# Mutating a minibinder against ClpS

The target is the ATP-dependent Clp protease adapter protein ClpS from Pseudomonas savastanoi pv. phaseolicola.

Target sequence: MHAFSKIRLTFNQDSPQSHEDDAAGIAVQDAKPTLQAPPMYKVVLFNDDYTPMDFVVEVLEVFFNLNRELATKVMLAVHTEGRAVCGLFTRDIAETKAMQVNQYARESQHPLLCEIEKDG

Starting 73-residue minibinder: SEELARLLAHLARRVRRVEEELGEEEARRRFEEFMRRLREEGPRSLEELMRVFDRAFSPAFRRIMEARRRRAQ

Computed backbone of the complex, before any changes:
Amino acid sequence: MHAFSKIRLTFNQDSPQSHEDDAAGIAVQDAKPTLQAPPMYKVVLFNDDYTPMDFVVEVLEVFFNLNRELATKVMLAVHTEGRAVCGLFTRDIAETKAMQVNQYARESQHPLLCEIEKDG
Amino acid sequence: SEELARLLAHLARRVRRVEEELGEEEARRRFEEFMRRLREEGPRSLEELMRVFDRAFSPAFRRIMEARRRRAQ
């Protein structure tokens, strides 16, 4: 292990500043590289018996940029499964999306509820 | 299909909310309007079915939500 140990230490530092080499270097047990992607958050809509279904489709199109076909499928999932994920974002964006959807729903006099959940 | 069955159950709950909030006669009128539109429009997809329901029931749900908003004030 003598000379072998010295080579292993040098190997761990022989690829500085490379994204791919940084990822390979994290084999150094549980060390979290500073270049990891930020935590992501799901934006979730919840079912209720009062919000019009067309309003839910509009929300999905406007705030989550879904086309009508996909927005309709997600809306069906909200009603049939009780909830559905509308998109995946960084925390700040997810919080903003949820706030905007809830505000728009209340201004439109609907009880639609939107919340965020950490992904993973 | 199972998705259609779940949607119909959801629509039935929405009709029940109208009956609870606005009474049996209003729920019947809205449901009759829904049935009339179904026969006339012949929806061929779950989306079209839901839009027919929304058009028939929107007056009732607007009244319900306005009444609930006043109670929350």
């Amino acid at each position: 292990m003598h000379a072998f140990s010295k080579i292993r230490l040098t190997f761990n530092q022989d690829s500085p500043q490379s994204h791919e080499d940084d990822a390979a270097g994290i084999a150094v047990q549980d060390a979290k590289p500073t270049l990891q992607a930020p935590p992501m958050y799901k934006v979730v809509l919840f079912n209720d018996d009062y919000t019009p279904m067309d309003f839910v489709v509009e929300v999905l199109e406007v705030f989550f940029n879904l086309n009508r076909e996909l927005a309709t499928k997600v809306m069906l999932a909200v009603h049939t499964e009780g909830r559905a994920v509308c998109g995946l974002f960084t925390r700040d964006i997810a919080e903003t999306k949820a706030m905007q959807v809830n505000q728009y729903a209340r201004e439109s006099q609907h009880p639609l509820l939107c919340e965020i959940e950490k992904d993973g | 299909s199972e998705e259609l069955a779940r949607l119909l159950a959801h629509l039935a709950r929405r009709v029940r909310r109208v009956e609870e909030e606005l009474g049996e006669e209003e729920a019947r009128r809205r449901f009759e309007e829904f049935m009339r539109r179904l026969r006339e429009e012949g929806p061929r997809s779950l989306e079209e079915l839901m839009r027919v329901f929304d058009r028939a029931f929107s007056p009732a749900f607007r009244r319900i939500m306005e009444a609930r908003r006043r109670r929350a004030q």

The site on ClpS combines a loop carrying Asp49, Tyr50, Thr51 and Pro52 with helices that present nonpolar Met53, Met75 and Leu76 alongside polar Asp54, Arg68, Lys73, His79 and Thr80. The binder meets this surface with helices 1 and 3. All structures and outcomes here are computed predictions, not experimental measurements.

Each candidate is made from, and compared with, the incumbent, the best design so far. Mutations always refer to the binder.

## Arg6Glu + Glu21Asn

In helix 1, Arg6 rests against target Thr80, and Glu21 grazes target Tyr50. The candidate comes out ahead in the prediction and becomes the incumbent. Glu6 keeps the Thr80 contact, while Asn21 hydrogen-bonds to Tyr50 and binder Arg13 to the backbone of target His79. These new bonds may explain the gain, but neither mutation can be credited alone.

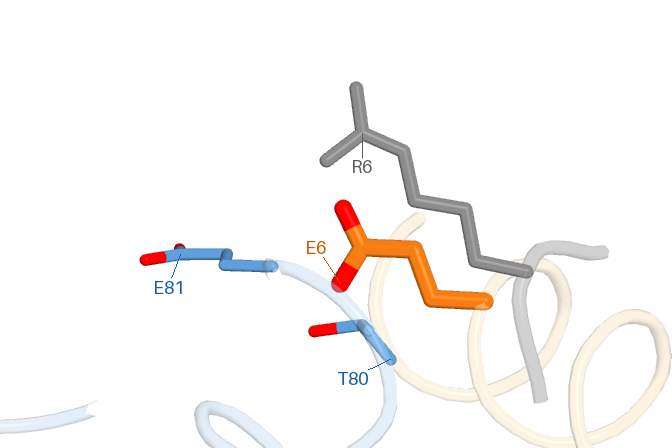
Arg6Glu near target Thr80 and Glu81, with the old side chain gray, the new one orange and target residues blue. Only one of the repeated predictions is pictured each time, with dashes for its possible hydrogen bonds; the description keeps to bonds found in a majority of the models.

## Leu38Val + Phe61Asn

Leu38, in helix 2, has no lasting target contact, while Phe61, in helix 3, lies against target Tyr50. Predicted affinity hardly moves, and the incumbent stays. Val38 likewise makes no steady contact, and Asn61 only brushes Tyr50. Binder Met65 now meets that ring, perhaps compensating.

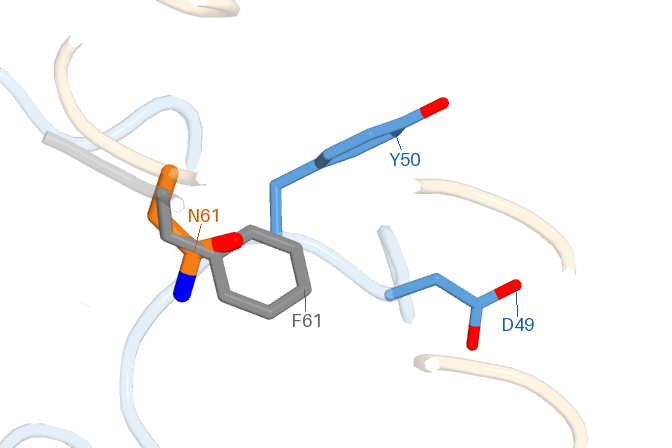
Phe61Asn beside target Asp49 and Tyr50.

## Phe61Asn

Here the phenylalanine against target Tyr50 is replaced by itself. The prediction puts this candidate level with the incumbent, so it is not kept. Asn61 hydrogen-bonds to the Tyr50 backbone, and binder Met65 again reaches that tyrosine. An aromatic side chain seems dispensable at position 61.

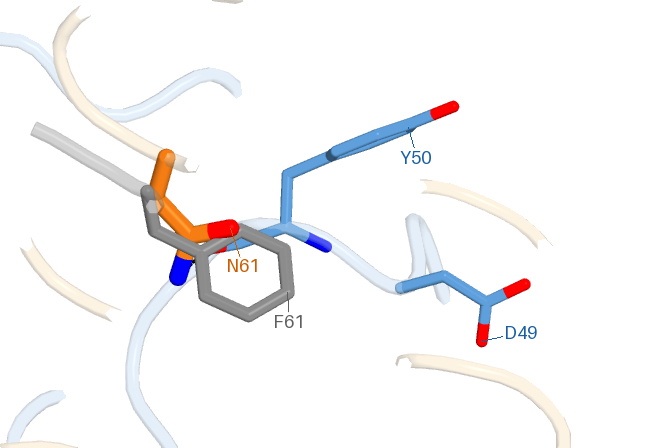
The single mutation Phe61Asn, with target Asp49 and Tyr50.

## His10Glu + Met50Gln

His10, in helix 1, touches and hydrogen-bonds to target His79; Met50, in helix 3, nestles against target Met53 and Met75. Predicted affinity falls sharply, and the pair is discarded. The model cannot place the binder reliably, so new contacts are unknown. Bringing a charge and an amide toward a largely nonpolar patch may be costly, since both must shed water.

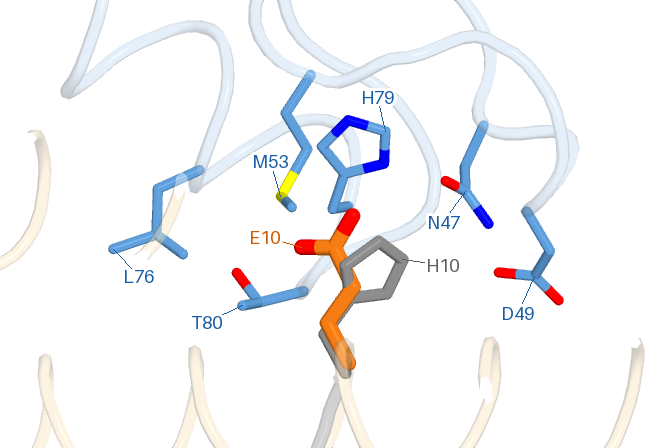
His10Glu laid onto the incumbent's pose, near target Met53, Leu76 and His79.

## Glu3Arg + Asp54Glu

Glu3, early in helix 1, skims target Leu76. Binder Asp54, in helix 3, sits against target Pro52 and Met53 and hydrogen-bonds to the backbone of target Met53 and Asp54. By the model, this candidate is far less likely to bind, and it is dropped. No dependable pose emerges. Glutamate's extra methylene could misalign the backbone bonds, although the charge reversal at position 3 may also matter.

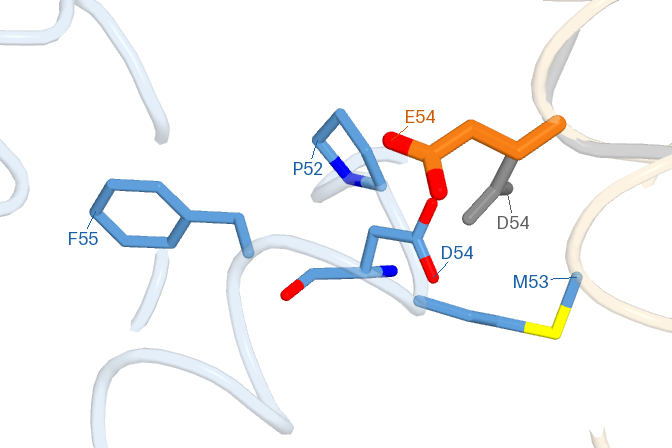
Asp54Glu overlaid on the incumbent's pose, beside target Pro52, Met53 and Asp54.

## His10Ile + Asp54Ser

These mutations replace the histidine bonded to target His79 and the aspartate bonded to the target backbone. The candidate comes out far behind in the prediction and is set aside, its position on ClpS uncertain. Serine is neutral and may be too short to reproduce the aspartate's bonds, but the pair does not separate the two effects.

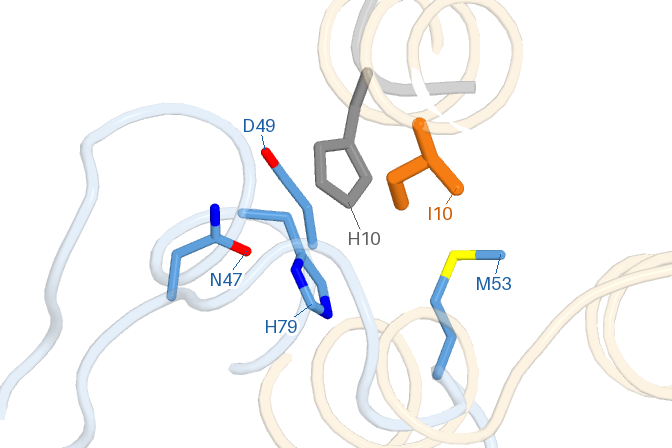
His10Ile superimposed on the incumbent's pose, near target Met53 and His79.

## Glu3Asp

The glutamate at the edge of target Leu76 is shortened by one carbon. Predicted affinity is essentially unchanged, and Glu3 remains. Asp3 forms a salt bridge with target Lys73, but such a peripheral ion pair probably adds little in competition with water.

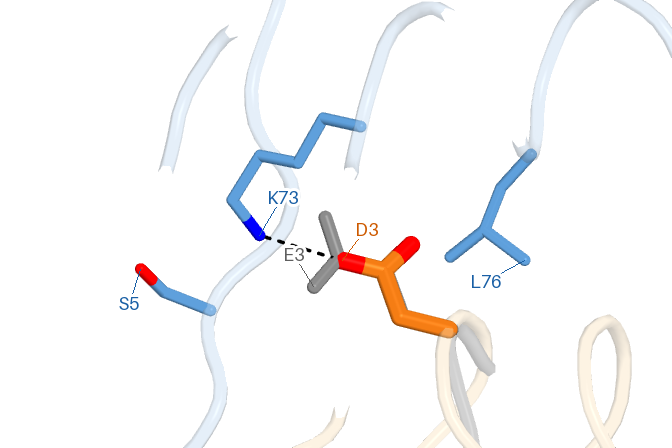
Glu3Asp near target Lys73 and Leu76, with the old binder laid onto the new pose.

## Glu6Thr + Met50Trp

Glu6 contacts target Thr80, and Met50 contacts target Met53 and Met75. The model finds the candidate about as likely to bind as the incumbent, which stays. Trp50 keeps both methionine contacts and reaches target Asp54 and Val57. Thr6 only grazes target Leu76 and Thr80, and binder Arg13 loses its backbone bond to target His79. Position 50 apparently has room for a large nonpolar group, and gains and losses may cancel.

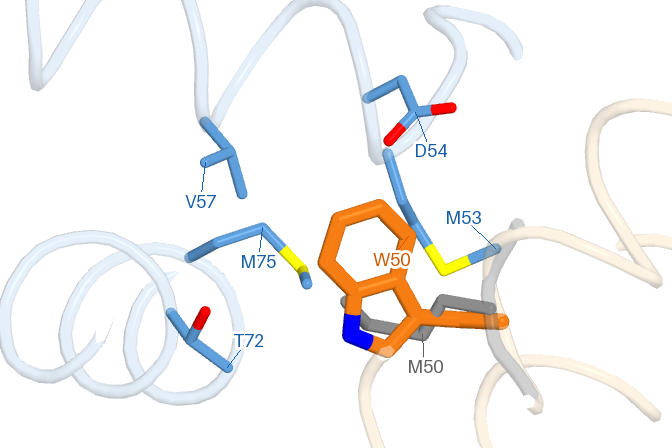
Met50Trp among target Met53, Val57 and Met75, with the old binder laid onto the new pose.

## Phe61Asn + Met65Val

Along helix 3, Phe61 leans on target Tyr50 and Met65 on target Pro111. Predicted affinity rises, and both mutations are carried forward. Asn61 and Val65 keep the same partners, and binder Glu3 now touches target Lys73. Because Phe61Asn alone is neutral, the gain probably comes from Val65 or the combination; the contacts do not clearly explain it.

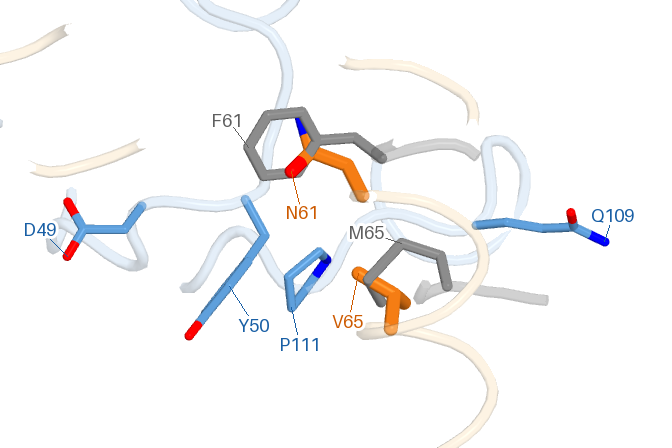
Phe61Asn + Met65Val, with target Tyr50, Gln109 and Pro111.

## Arg14Phe + Arg68Lys

Arg14, in helix 1, lies along target Asp49 and hydrogen-bonds to the backbone of target Thr51. Binder Arg68, in helix 3, touches and hydrogen-bonds to target Tyr50. This pair falls far behind in the prediction and is rejected. With no trustworthy pose, chemistry suggests two possible causes: phenylalanine's side chain cannot donate a hydrogen bond, and lysine lacks arginine's flat, far-reaching guanidinium group.

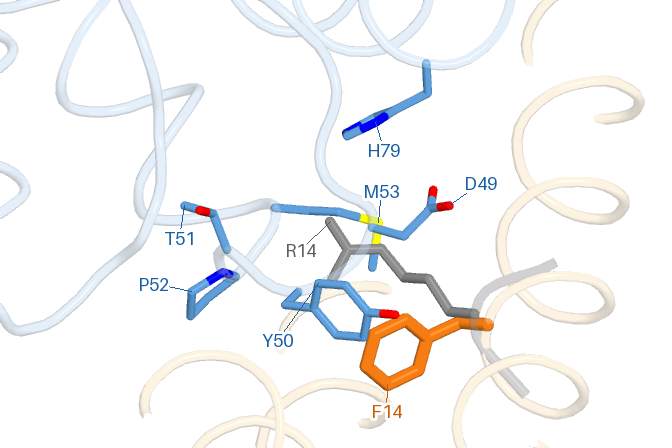
Arg14Phe laid onto the incumbent's pose, near target Asp49, Thr51 and Met53.

## Glu47Tyr + Asp54Trp

Glu47, in helix 3, forms a salt bridge with target Arg68, while binder Asp54 bonds to the target backbone. Binding becomes much less likely, by the model, and the incumbent stands. The binder's placement is unresolved. Tryptophan cannot accept those backbone bonds and may crowd the site, and losing the acid at position 47 could add to the cost.

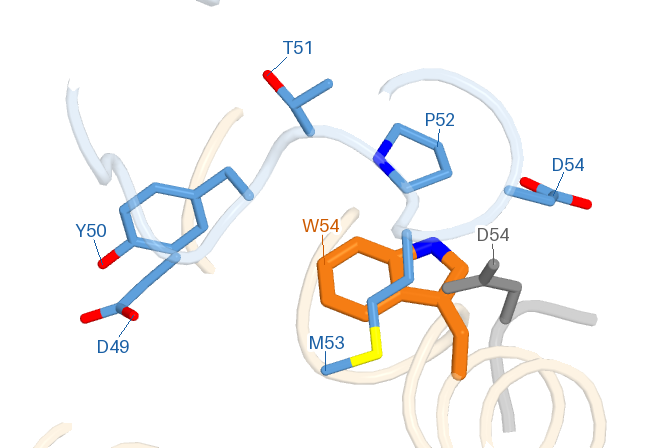
Asp54Trp beside target Pro52, Met53 and Asp54.

## Arg17Gly + Ile64Val

Arg17, in helix 1, pairs with target Asp49 and touches target Tyr50, which Ile64 also contacts from helix 3. Predicted affinity falls steeply, so neither mutation is kept. The model settles on no clear arrangement. Both changes remove material around Tyr50, and glycine also forfeits the salt bridge and may loosen the helix.

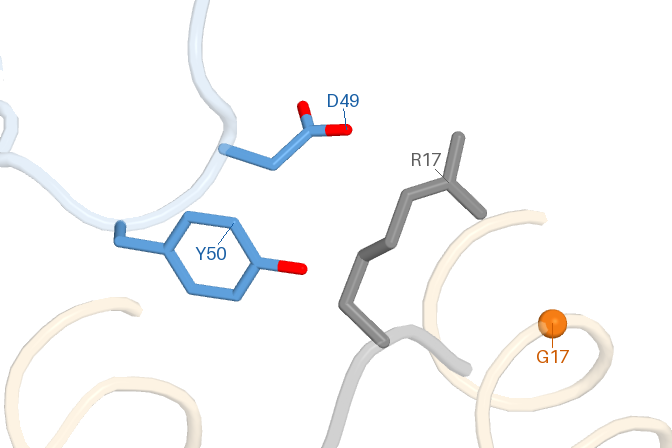
Arg17Gly overlaid on the incumbent's pose, with target Asp49 and Tyr50.

## Arg51Trp

In helix 3, Arg51 forms a salt bridge with target Asp54 while lying near the like charge of target Arg68. The mutation leaves the candidate far behind in the prediction, without a reliable pose, and Arg51 stays. That salt bridge comes and goes among well-predicted designs, so tryptophan's rigid bulk in a charged neighborhood may matter more than the lost ion pair.

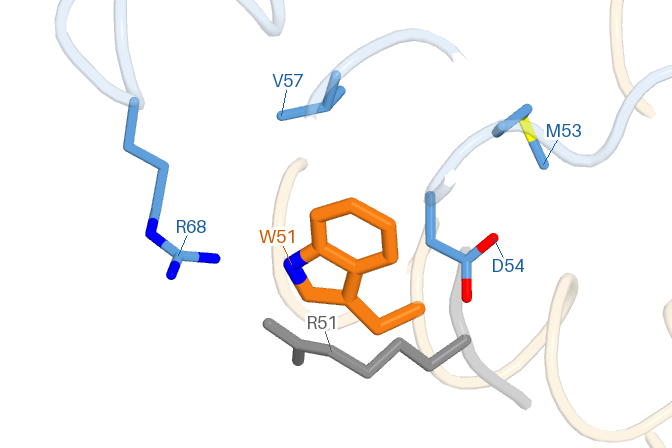
Arg51Trp near target Asp54, Val57 and Arg68.

## Glu3Asp + Arg13Tyr

In this incumbent, Glu3 pairs with target Lys73. Arg13, also in helix 1, forms a salt bridge with target Asp49 and bonds to the backbone of target His79. The model makes the candidate far less likely to bind, and it is discarded with its contacts undetermined. Since Glu3Asp is neutral in an earlier background, suspicion falls on Tyr13, which offers Asp49 no positive charge.

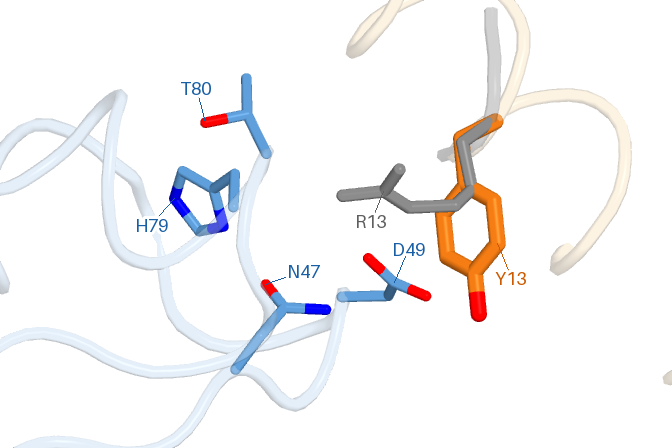
Arg13Tyr superimposed on the incumbent's pose, near target Asp49 and His79.

## Glu6Trp + Arg17Ile

Glu6 rests on target Thr80, and Arg17 spans target Asp49 and Tyr50. A large fall in predicted affinity leaves the incumbent in place. The binder shifts, and Trp6 finds no steady partner. Ile17 still touches both loop residues but cannot form the salt bridge, suggesting that packing alone is insufficient there, though Trp6 may share the blame.

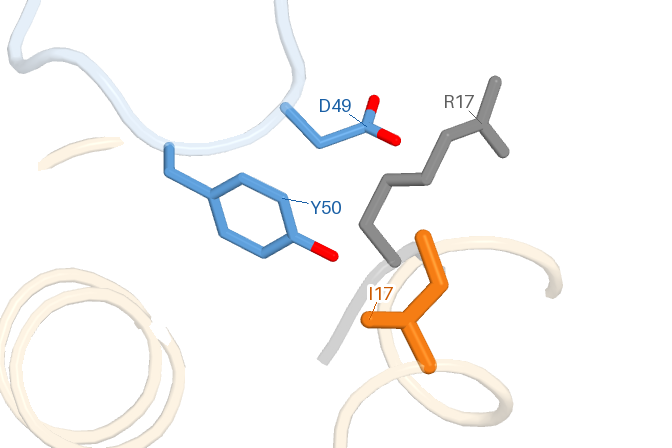
Arg17Ile beside target Asp49 and Tyr50.

## His10Ile

His10 now touches target Met53 and His79, hydrogen-bonding to the latter. With isoleucine, the candidate comes out ahead in the prediction and becomes the incumbent. Ile10 fits against target Leu76 and His79, binder Leu7 gains target Met53, and binder Glu47 hydrogen-bonds to target Thr72. Nonpolar packing seems to outweigh the lost histidine bond. The result also points to Asp54Ser as the likely liability in His10Ile + Asp54Ser.

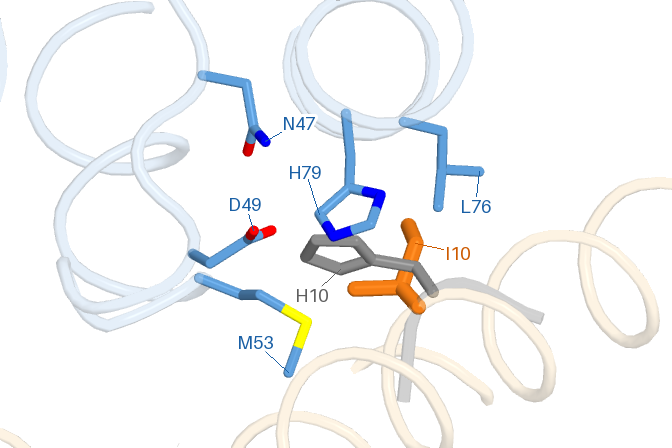
His10Ile among target Met53, Leu76 and His79.

## The resulting design

The best design carries Arg6Glu + His10Ile + Glu21Asn + Phe61Asn + Met65Val. It comes out far ahead of the start in the prediction, with a confidently modelled interface.

Final sequence: SEELAELLAILARRVRRVEENLGEEEARRRFEEFMRRLREEGPRSLEELMRVFDRAFSPANRRIVEARRRRAQ

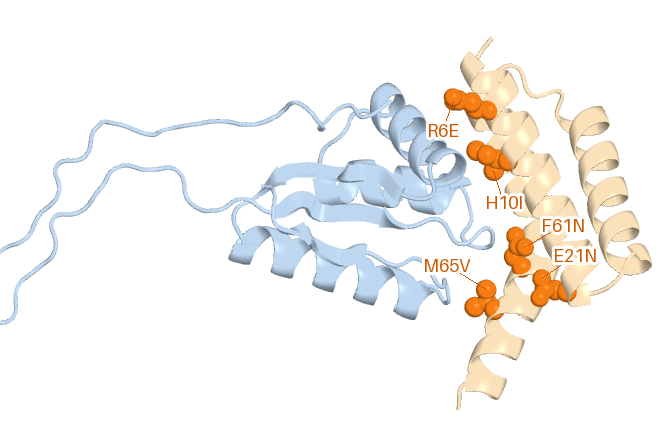
The final complex, with the target pale blue, the binder pale orange and the mutated side chains as orange spheres.

## What ClpS wants from a binder

The predictions favor nonpolar side chains over target Met53, Met75 and Leu76, supplied by binder Leu7, Ile10, Leu11, Met50 and Phe53. Isoleucine at position 10 is the one improvement isolated by a single mutation.

Around that patch, they favor specific polar partners. Binder Asp54 bonds to the target backbone despite a nearby like charge, and binder Arg13, Arg14 and Arg17 gather around target Asp49. Every candidate altering one of these four falls far behind in the prediction, although each also carries a second mutation. Target Tyr50 is met by hydrogen bonds from binder Asn21 and Arg68 and by packing from binder Asn61, Ile64 and Val65.

The predictions argue against tryptophan at binder position 51 and, less directly, against replacing binder Asp54, removing the arginines facing target Asp49, or combining an acid at position 10 with an amide at position 50. An extra peripheral salt bridge from position 3 brings no predicted gain by itself.